# Fitting a nanobody to a DUF6894 family protein

How can a binder grip a surface where charged and oily side chains lie close together? This site on a DUF6894 family protein from Methylobacterium mixes many acidic residues and a few arginines with isoleucines and valines. Covering hydrocarbon is generally favorable, but taking water away from a charge is costly unless a polar partner replaces it.

Target sequence: MRYYIDIEDRQRHSFDCEGIELPDLEAAKAEAIAVILDVCRDAFIGRMQDELTASVRDESGGMLFRAKLLLHKERLG

Starting nanobody: EVQLQASGGGLVQAGGSLRLSCAASRSIRTFKSMGWYRQAPGKQRELVASISSGGSTNYPDSVKGRFAISRDNAENTVYLQMNSLKPEDTAVYYCNTERHLGLDFWGQGTQVTVSS

Folding the sequences together gives this model.
Amino acid sequence: MRYYIDIEDRQRHSFDCEGIELPDLEAAKAEAIAVILDVCRDAFIGRMQDELTASVRDESGGMLFRAKLLLHKERLG
Amino acid sequence: EVQLQASGGGLVQAGGSLRLSCAASRSIRTFKSMGWYRQAPGKQRELVASISSGGSTNYPDSVKGRFAISRDNAENTVYLQMNSLKPEDTAVYYCNTERHLGLDFWGQGTQVTVSS
Repeated sequence: MRYYIDIEDRQRHSFDCEGIELPDLEAAKAEAIAVILDVCRDAFIGRMQDELTASVRDESGGMLFRAKLLLHKERLG
Repeated sequence: EVQLQASGGGLVQAGGSLRLSCAASRSIRTFKSMGWYRQAPGKQRELVASISSGGSTNYPDSVKGRFAISRDNAENTVYLQMNSLKPEDTAVYYCNTERHLGLDFWGQGTQVTVSS
């Protein structure tokens, strides 16, 4: 089945127009998580972002899954 | 950051073939696309081939049918097979990544020289 994985932070959105063939929704969820984990070290450190969201859509545009990665930072002392 | 190492350039006679490699320092499976560009002296850098995460490829007319891009996710490497080479293919060839949210990186170039 074809799934579409969109990535966004607080300022930018990466809309997936092509999609990817995956065997099922569980594979699509795993892929979405893998993408935000790959992106997060550059986004959080290099761009000082603190939130990433991956969203999985089907061919009809239906939203099936969303994962959000949050970095909470706290100054002490 | 992603580091990219391009290799496989060299001197080849017209009509010959070369295979370029671009090895990434991290997994390429999740990148939006990877691509090859070239720049000849006095000319602007131009796209030569791209391949998306979904496997879709794109080529300009000047190389279509002669060049083929492929990727090996297990080796974190993208290849450019160049066949039927012509002197006008002489250039420095660069690989790049297009990652989500504009986190793109460029490799250093490899020289390809095609003699007549």

Every structure and binding outcome here is a computational estimate, and none has been measured. Numbering runs sequentially along each chain and follows no antibody scheme. Each variant is made from the reference, meaning the best design so far, and compared with it.

## G102->Y

Is the G102->Y variant worse at binding than the reference? Yes, it is predicted to be worse. In the starting nanobody, the backbone of CDR3 residue G102 hydrogen-bonds to target R47. With tyrosine there, no reliable binding pose emerges, so contacts cannot explain the loss. The loop, in its present surroundings, may not accommodate a ring. The starting design stays the reference.

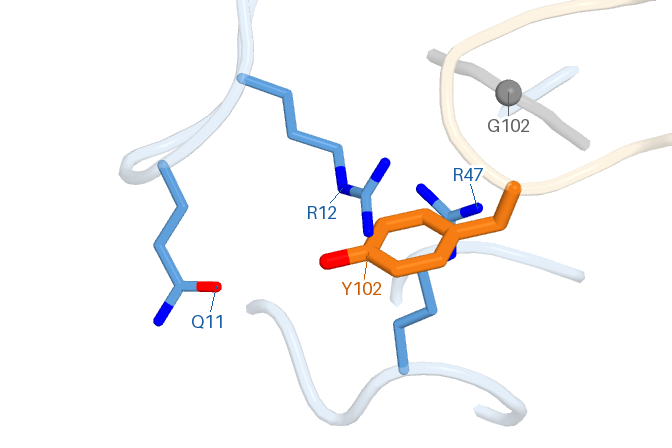
G102->Y is laid onto the earlier pose, with the old residue gray, the new side chain orange and target Q11, R12 and R47 blue. Throughout, dashed lines are the polar contacts of just the one model drawn; the text goes by what most predictions agree on, which may be fewer bonds.

## G54->S and H100->F

How does the variant with G54->S and H100->F bind compared with the reference? It is expected to bind more weakly. Before the swaps, G54 in CDR2 grazes target E18 and G19, while H100 in CDR3 rests against target I7, S14 and V35. The variant cannot be placed with confidence, and either swap could be responsible. Neither is kept.

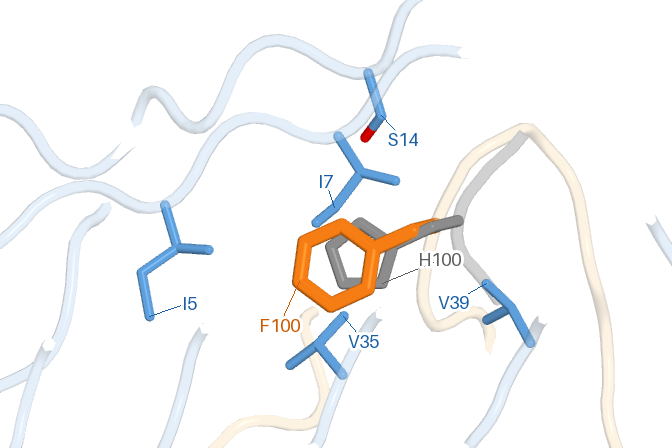
H100->F is shown among target I5, I7, S14, V35 and V39.

## H100->W

With H100->W, is binding tightened or loosened? Seemingly neither, according to the prediction. Tryptophan keeps histidine's contacts with target I7, S14 and V35 and extends to D16 and V39. The backbone of binder L101 also gains a hydrogen bond to target R12. The contacts do not explain why these additions bring no clear benefit, and the reference is unchanged.

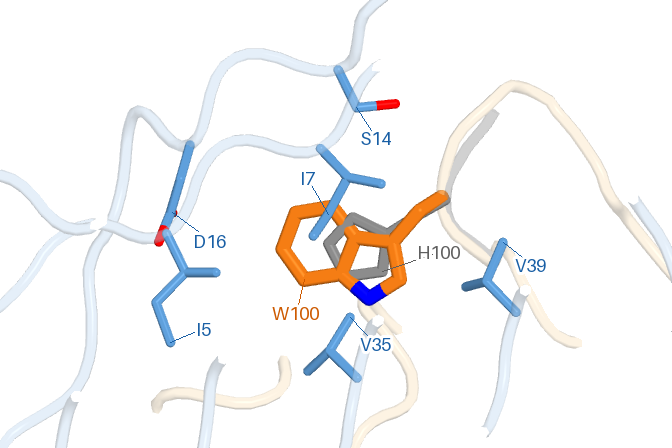
H100->W appears with target I7, S14, D16, V35 and V39.

## S52->Y

Does the S52->Y variant bind worse than the reference? No, the two are predicted to be comparable. S52 in CDR2 hydrogen-bonds to target E18, whereas tyrosine leans against that same glutamate. One modest interaction plausibly replaces another of similar worth. Serine stays.

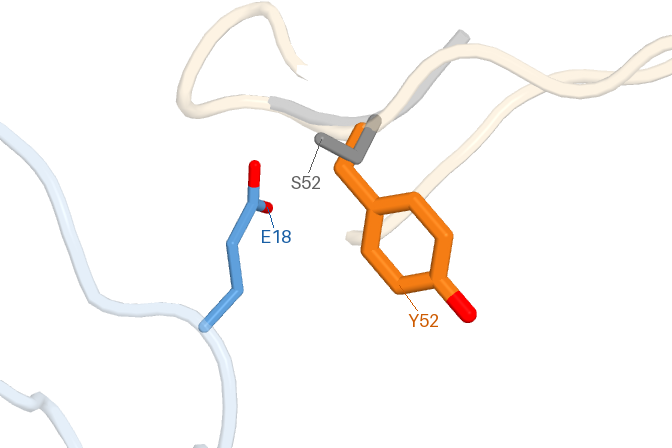
S52->Y is shown beside target E18.

## S53->W and H100->W

How does binding compare when S53->W and H100->W come together? The variant is predicted to bind more tightly than the reference. S53 in CDR2 only brushes target I20, but tryptophan spreads across I5, D16, I20, E31 and V35, spanning strand and helix. Binder W100 again adds target D16 and V39 to histidine's contacts.

Since H100->W alone makes little difference, the gain points to W53, at least alongside W100. Its broad ring probably buries hydrophobic surface that serine cannot reach. Both swaps enter the reference.

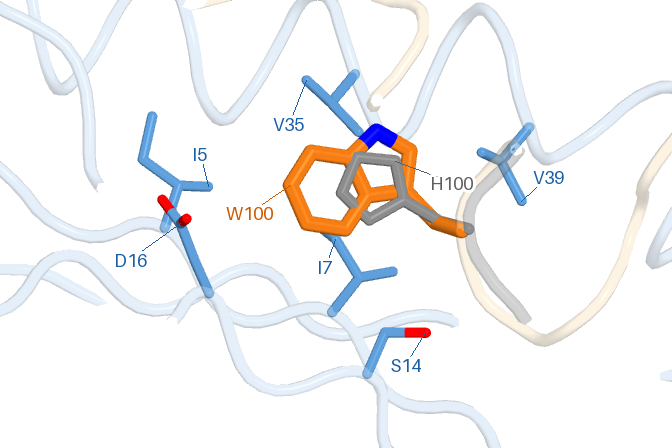
H100->W is drawn with target I5, I7, S14, D16, V35 and V39.

## R99->H and L103->D

Do R99->H and L103->D tighten or loosen binding? They tighten it, by the look of the model. In CDR3, R99 gives up salt bridges to target D38 and D42 and a hydrogen bond to the D38 backbone, while histidine touches D42 and hydrogen-bonds to it. Binder L103 lies against target D42 and R47, and its replacement, aspartate, forms a salt bridge with R47.

Elsewhere, binder S27 gains a hydrogen bond to target D38, while binder T30 leaves target A34 and V35. Pairing with R47 may help, but neither swap is isolated. Both are carried forward.

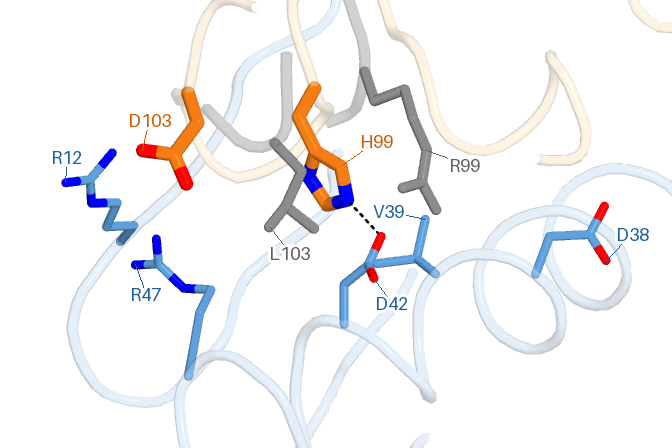
R99->H and L103->D appear with target R12, D38, V39, D42 and R47.

## G102->Y in the current reference

Is the G102->Y variant worse at binding than this reference? No, it is computed to be better. Glycine now merely skims target R12. Tyrosine hydrogen-bonds to target D9 and nestles against D9, R12, D42, A43 and R47, while neighboring binder L101 gains contact with target I7, E8 and D9.

A ring with a polar tip plausibly suits this patch, since it can lie along arginines and bond to a carboxylate. The same swap fares worse in the starting design, so its value appears to depend on the swaps adopted since. Y102 joins the reference.

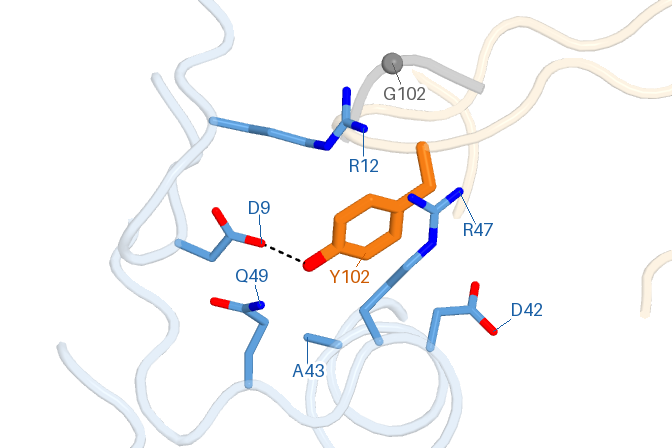
G102->Y is shown among target D9, R12, D42, A43 and R47.

## S27->K and L101->F

How does the variant with S27->K and L101->F bind relative to the reference? Its predicted binding is far weaker. Lysine in CDR1 still touches target D38 but loses serine's hydrogen bond to it. Phenylalanine keeps leucine's contacts with target I7, E8, D9 and R12 but loses H13, and binder W53 loses its hydrogen bond to target D16. The larger residues may unsettle the fit, though their effects cannot be separated. Both are dropped.

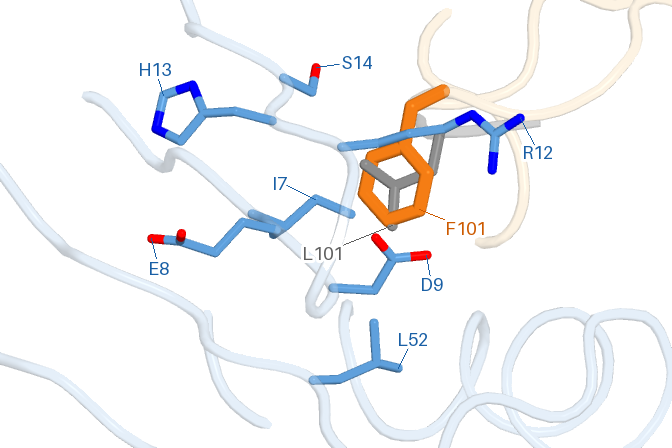
L101->F is drawn with target I7, E8, D9, R12 and H13.

## T30->R and D103->S

With T30->R and D103->S, is binding tightened or loosened? Loosened, going by the prediction. T30 in CDR1 makes only glancing contact, whereas arginine rests on target D38 and forms a salt bridge with D42. Serine at binder position 103 reduces the salt bridge with target R47 to a hydrogen bond, and binder W53 loses its bond to target D16. The new charge pairing apparently fails to repay the losses, although neither swap is tested alone. The reference stands.

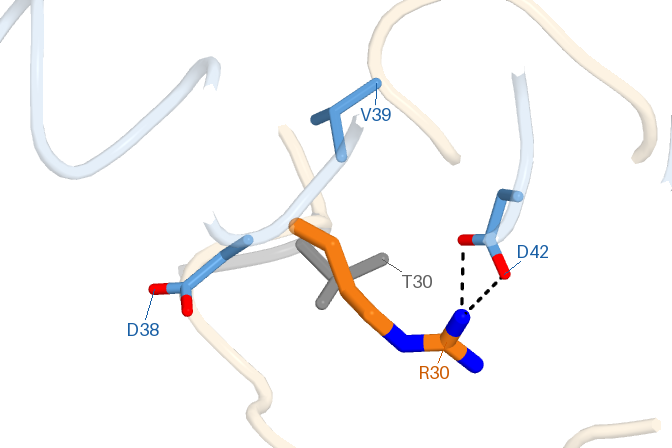
T30->R appears beside target D38, V39 and D42.

## S56->T and L101->Y

Is the variant with S56->T and L101->Y a worse binder than the reference? Yes, it is predicted to be far worse. S56 in CDR2 hydrogen-bonds to target R2 and touches E18, while binder L101 fits against target I7, E8, D9, R12 and H13. The variant yields no trustworthy pose, so this pair alone cannot show which swap matters. Neither is retained.

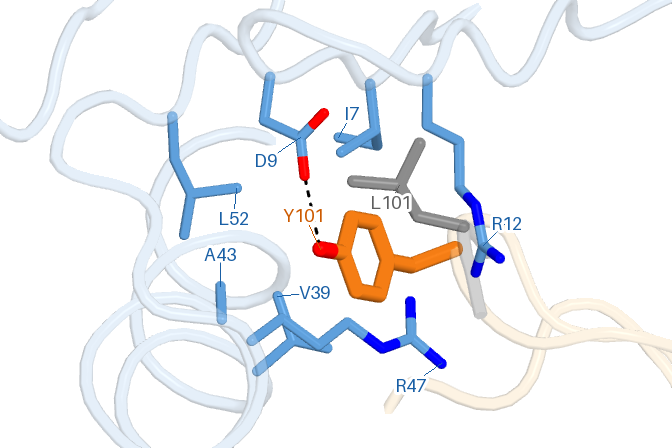
L101->Y is shown with target I7, D9, R12, V39, A43, R47 and L52.

## G54->D and Y102->R

How does binding with G54->D and Y102->R compare with the reference? It is expected to be much weaker. Binder G54 lies at the edge of target G19 and I20, and binder Y102 contacts target R12 and R47. The variant's placement is too uncertain to assign new contacts. Aspartate near an acidic stretch and arginine near other arginines could each be repelled, but that is conjecture. Both swaps are discarded.

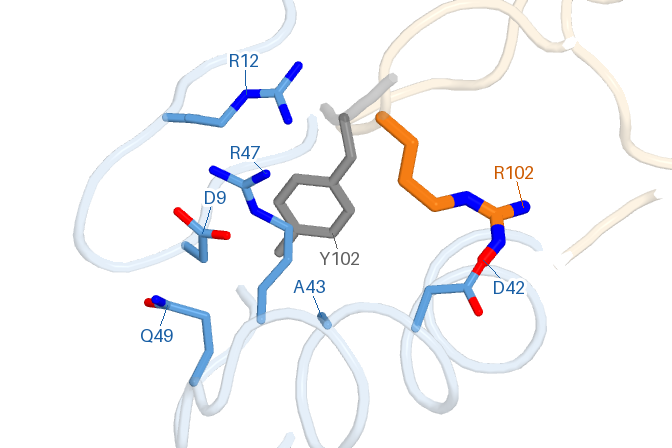
Y102->R is drawn among target D9, R12, D42, A43 and R47.

## W53->V and Y102->E

Do W53->V and Y102->E tighten or loosen binding? They loosen it greatly in the model. Valine keeps only target I20, giving up tryptophan's contacts with I5, D16 and E31. Glutamate forms salt bridges with target R12 and R47 but loses tyrosine's hold on D9 and A43. The new charge pairs seem unable to offset the combined loss of aromatic surface. The reference keeps both rings.

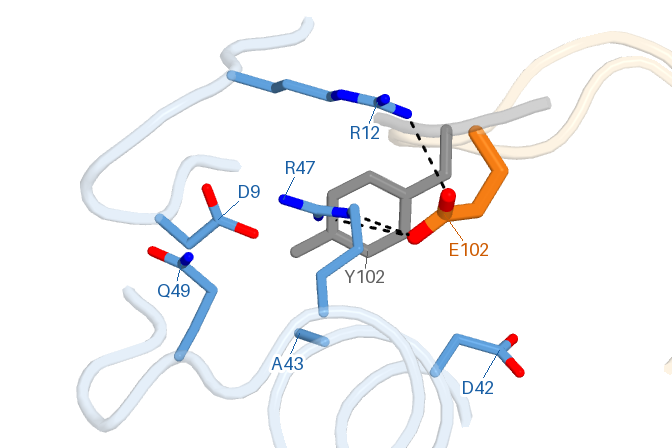
Y102->E appears with target D9, R12, D42, A43 and R47.

## Y102->D

Is the Y102->D variant worse at binding than the reference? Yes, its computed binding is worse. Aspartate forms a salt bridge with target R47 but surrenders the hydrogen bond to D9 and the ring's broad packing. This lone swap suggests that filling the patch matters more than matching a charge within it. Tyrosine stays.

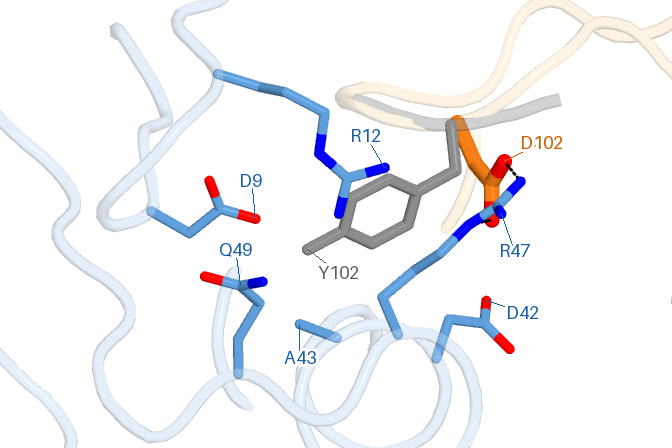
Y102->D is shown with target D9, R12, D42, A43 and R47.

## W100->F

How does the W100->F variant bind compared with the reference? It is predicted to bind more weakly. Phenylalanine still meets target I7 and V35, but the contact with V39 and a backbone hydrogen bond with S14 disappear. Binder W53 also loses its hold on target D16. The smaller ring probably fills this hydrophobic space less well and may alter how CDR2 sits. W100 is retained.

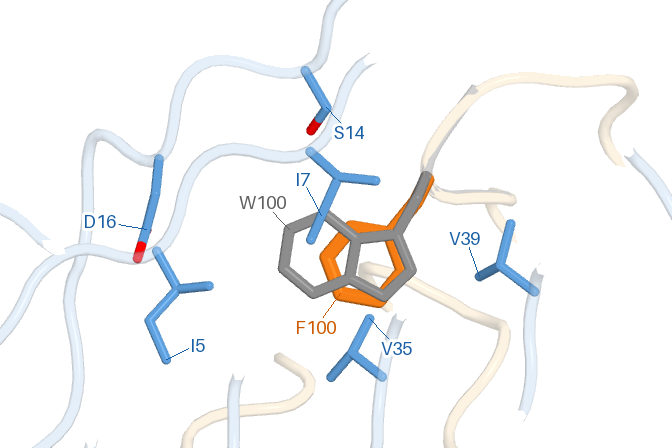
W100->F is drawn with target I7, S14, D16, V35 and V39.

## W53->N and L101->N

With W53->N and L101->N, is binding tightened or loosened? Loosened sharply, by the look of the prediction. Both positions lose their extensive packing: binder N53 hardly reaches target I20, and binder N101 only grazes target S14. The whole pose shifts, and binder S27 parts from target D38. Small polar amides seem poor substitutes for the hydrocarbon covering the target's isoleucines, though each swap's share is unknown. Neither is kept.

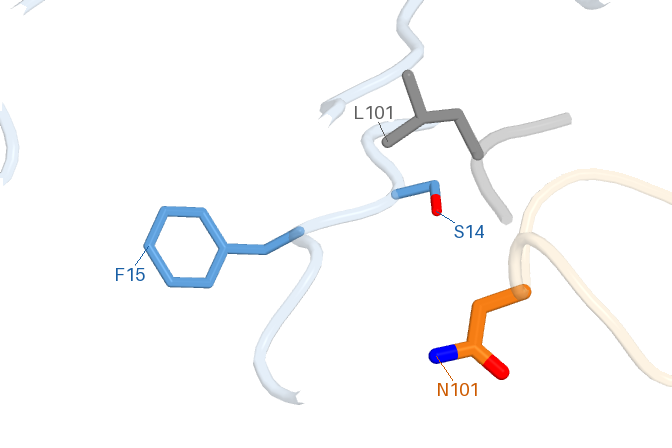
L101->N appears near target S14 and F15, with the old binder laid onto the new pose.

## L101->Y

Does L101->Y alone make binding worse than the reference? Yes, far worse in the prediction. Leucine sits against target I7, E8, D9, R12 and H13, whereas tyrosine leaves no dependable pose to inspect. The swap is thus damaging without S56->T. Together with the variant containing L101->F, this suggests that the spot suits a branched aliphatic group better than a ring. Leucine stays.

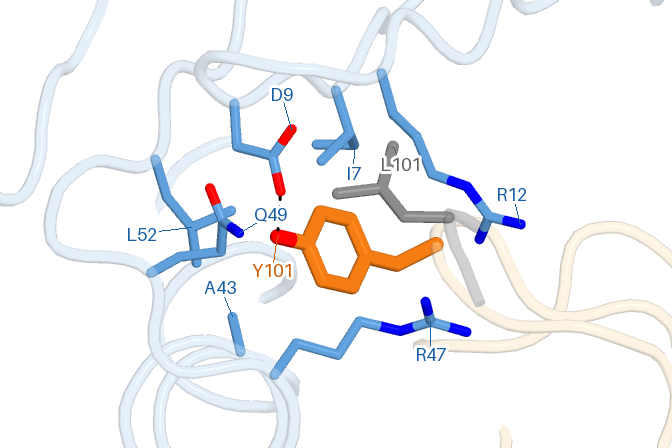
L101->Y is drawn with target I7, D9, R12, A43, R47, Q49 and L52.

## S52->R and Y102->I

How does the variant with S52->R and Y102->I compare with the reference? Its modelled binding is weaker. Arginine adds a salt bridge to target E18, but isoleucine retains only R47 among tyrosine's target partners. Binder D103 also loses its salt bridge to that arginine. Isoleucine's shorter reach and lack of a hydroxyl offer a likely explanation, though the paired swap prevents certainty. The reference is unchanged.

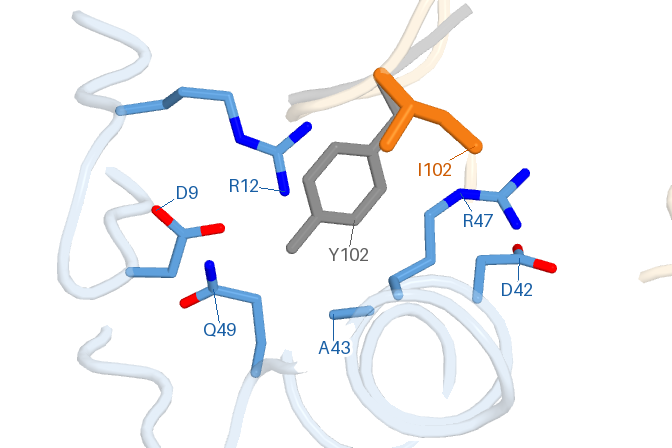
Y102->I is shown among target D9, R12, D42, A43 and R47.

## W100->H and Y102->G

With W100->H and Y102->G, is binding tightened or loosened? Greatly loosened, as computed. Both swaps restore starting residues. Histidine keeps target I7, V39 and the backbone hydrogen bond with S14 but loses V35, while glycine leaves only a faint touch on target R12. Binder L101 also loses target D9 and H13, suggesting that these CDR3 neighbors support one another. Neither swap is adopted.

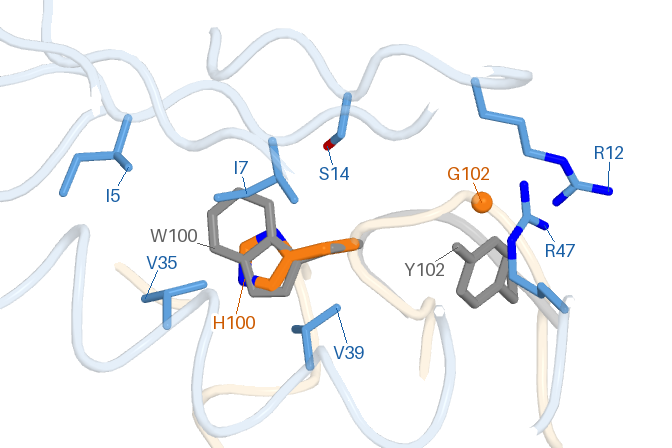
W100->H and Y102->G appear with target I7, R12, S14, V35, V39 and R47.

## What this target wants from a binder

The best design overall carries S53->W, R99->H, H100->W, G102->Y and L103->D, and it is predicted to bind far better than the start, in a confidently modelled pose.

Final nanobody: EVQLQASGGGLVQAGGSLRLSCAASRSIRTFKSMGWYRQAPGKQRELVASISWGGSTNYPDSVKGRFAISRDNAENTVYLQMNSLKPEDTAVYYCNTEHWLYDDFWGQGTQVTVSS

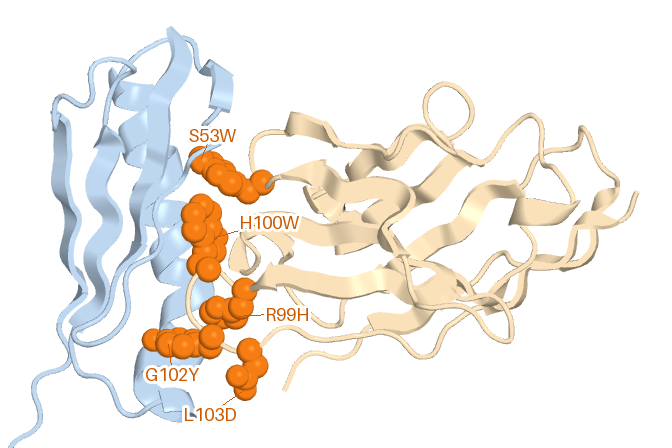
The final complex shows the target in pale blue and the binder in pale orange, with side chains that differ from the start as orange spheres.

The predictions favor large rings at binder positions 53 and 100, with W53 covering target I5 and I20 and W100 covering target I7, V35 and V39. At binder position 101 they favor leucine, against target I7 and the adjoining loop. At 102 they favor tyrosine, which touches target R12 and R47 and bonds to D9, although its benefit appears only with the other adopted swaps present.

Polar partners surround this core. Binder H99 and R26 meet target D42, binder D103 pairs with target R47, binder S27 bonds to target D38, and binder R29 pairs with target E31. Their individual contributions are not isolated.

The predictions argue against shrinking either tryptophan, putting a ring or a small polar group at 101, or trading Y102 for a charged or aliphatic residue, though several of these lessons rest on paired swaps. Despite the site's many charges, they favor keeping broad, close packing over giving it up for another salt bridge.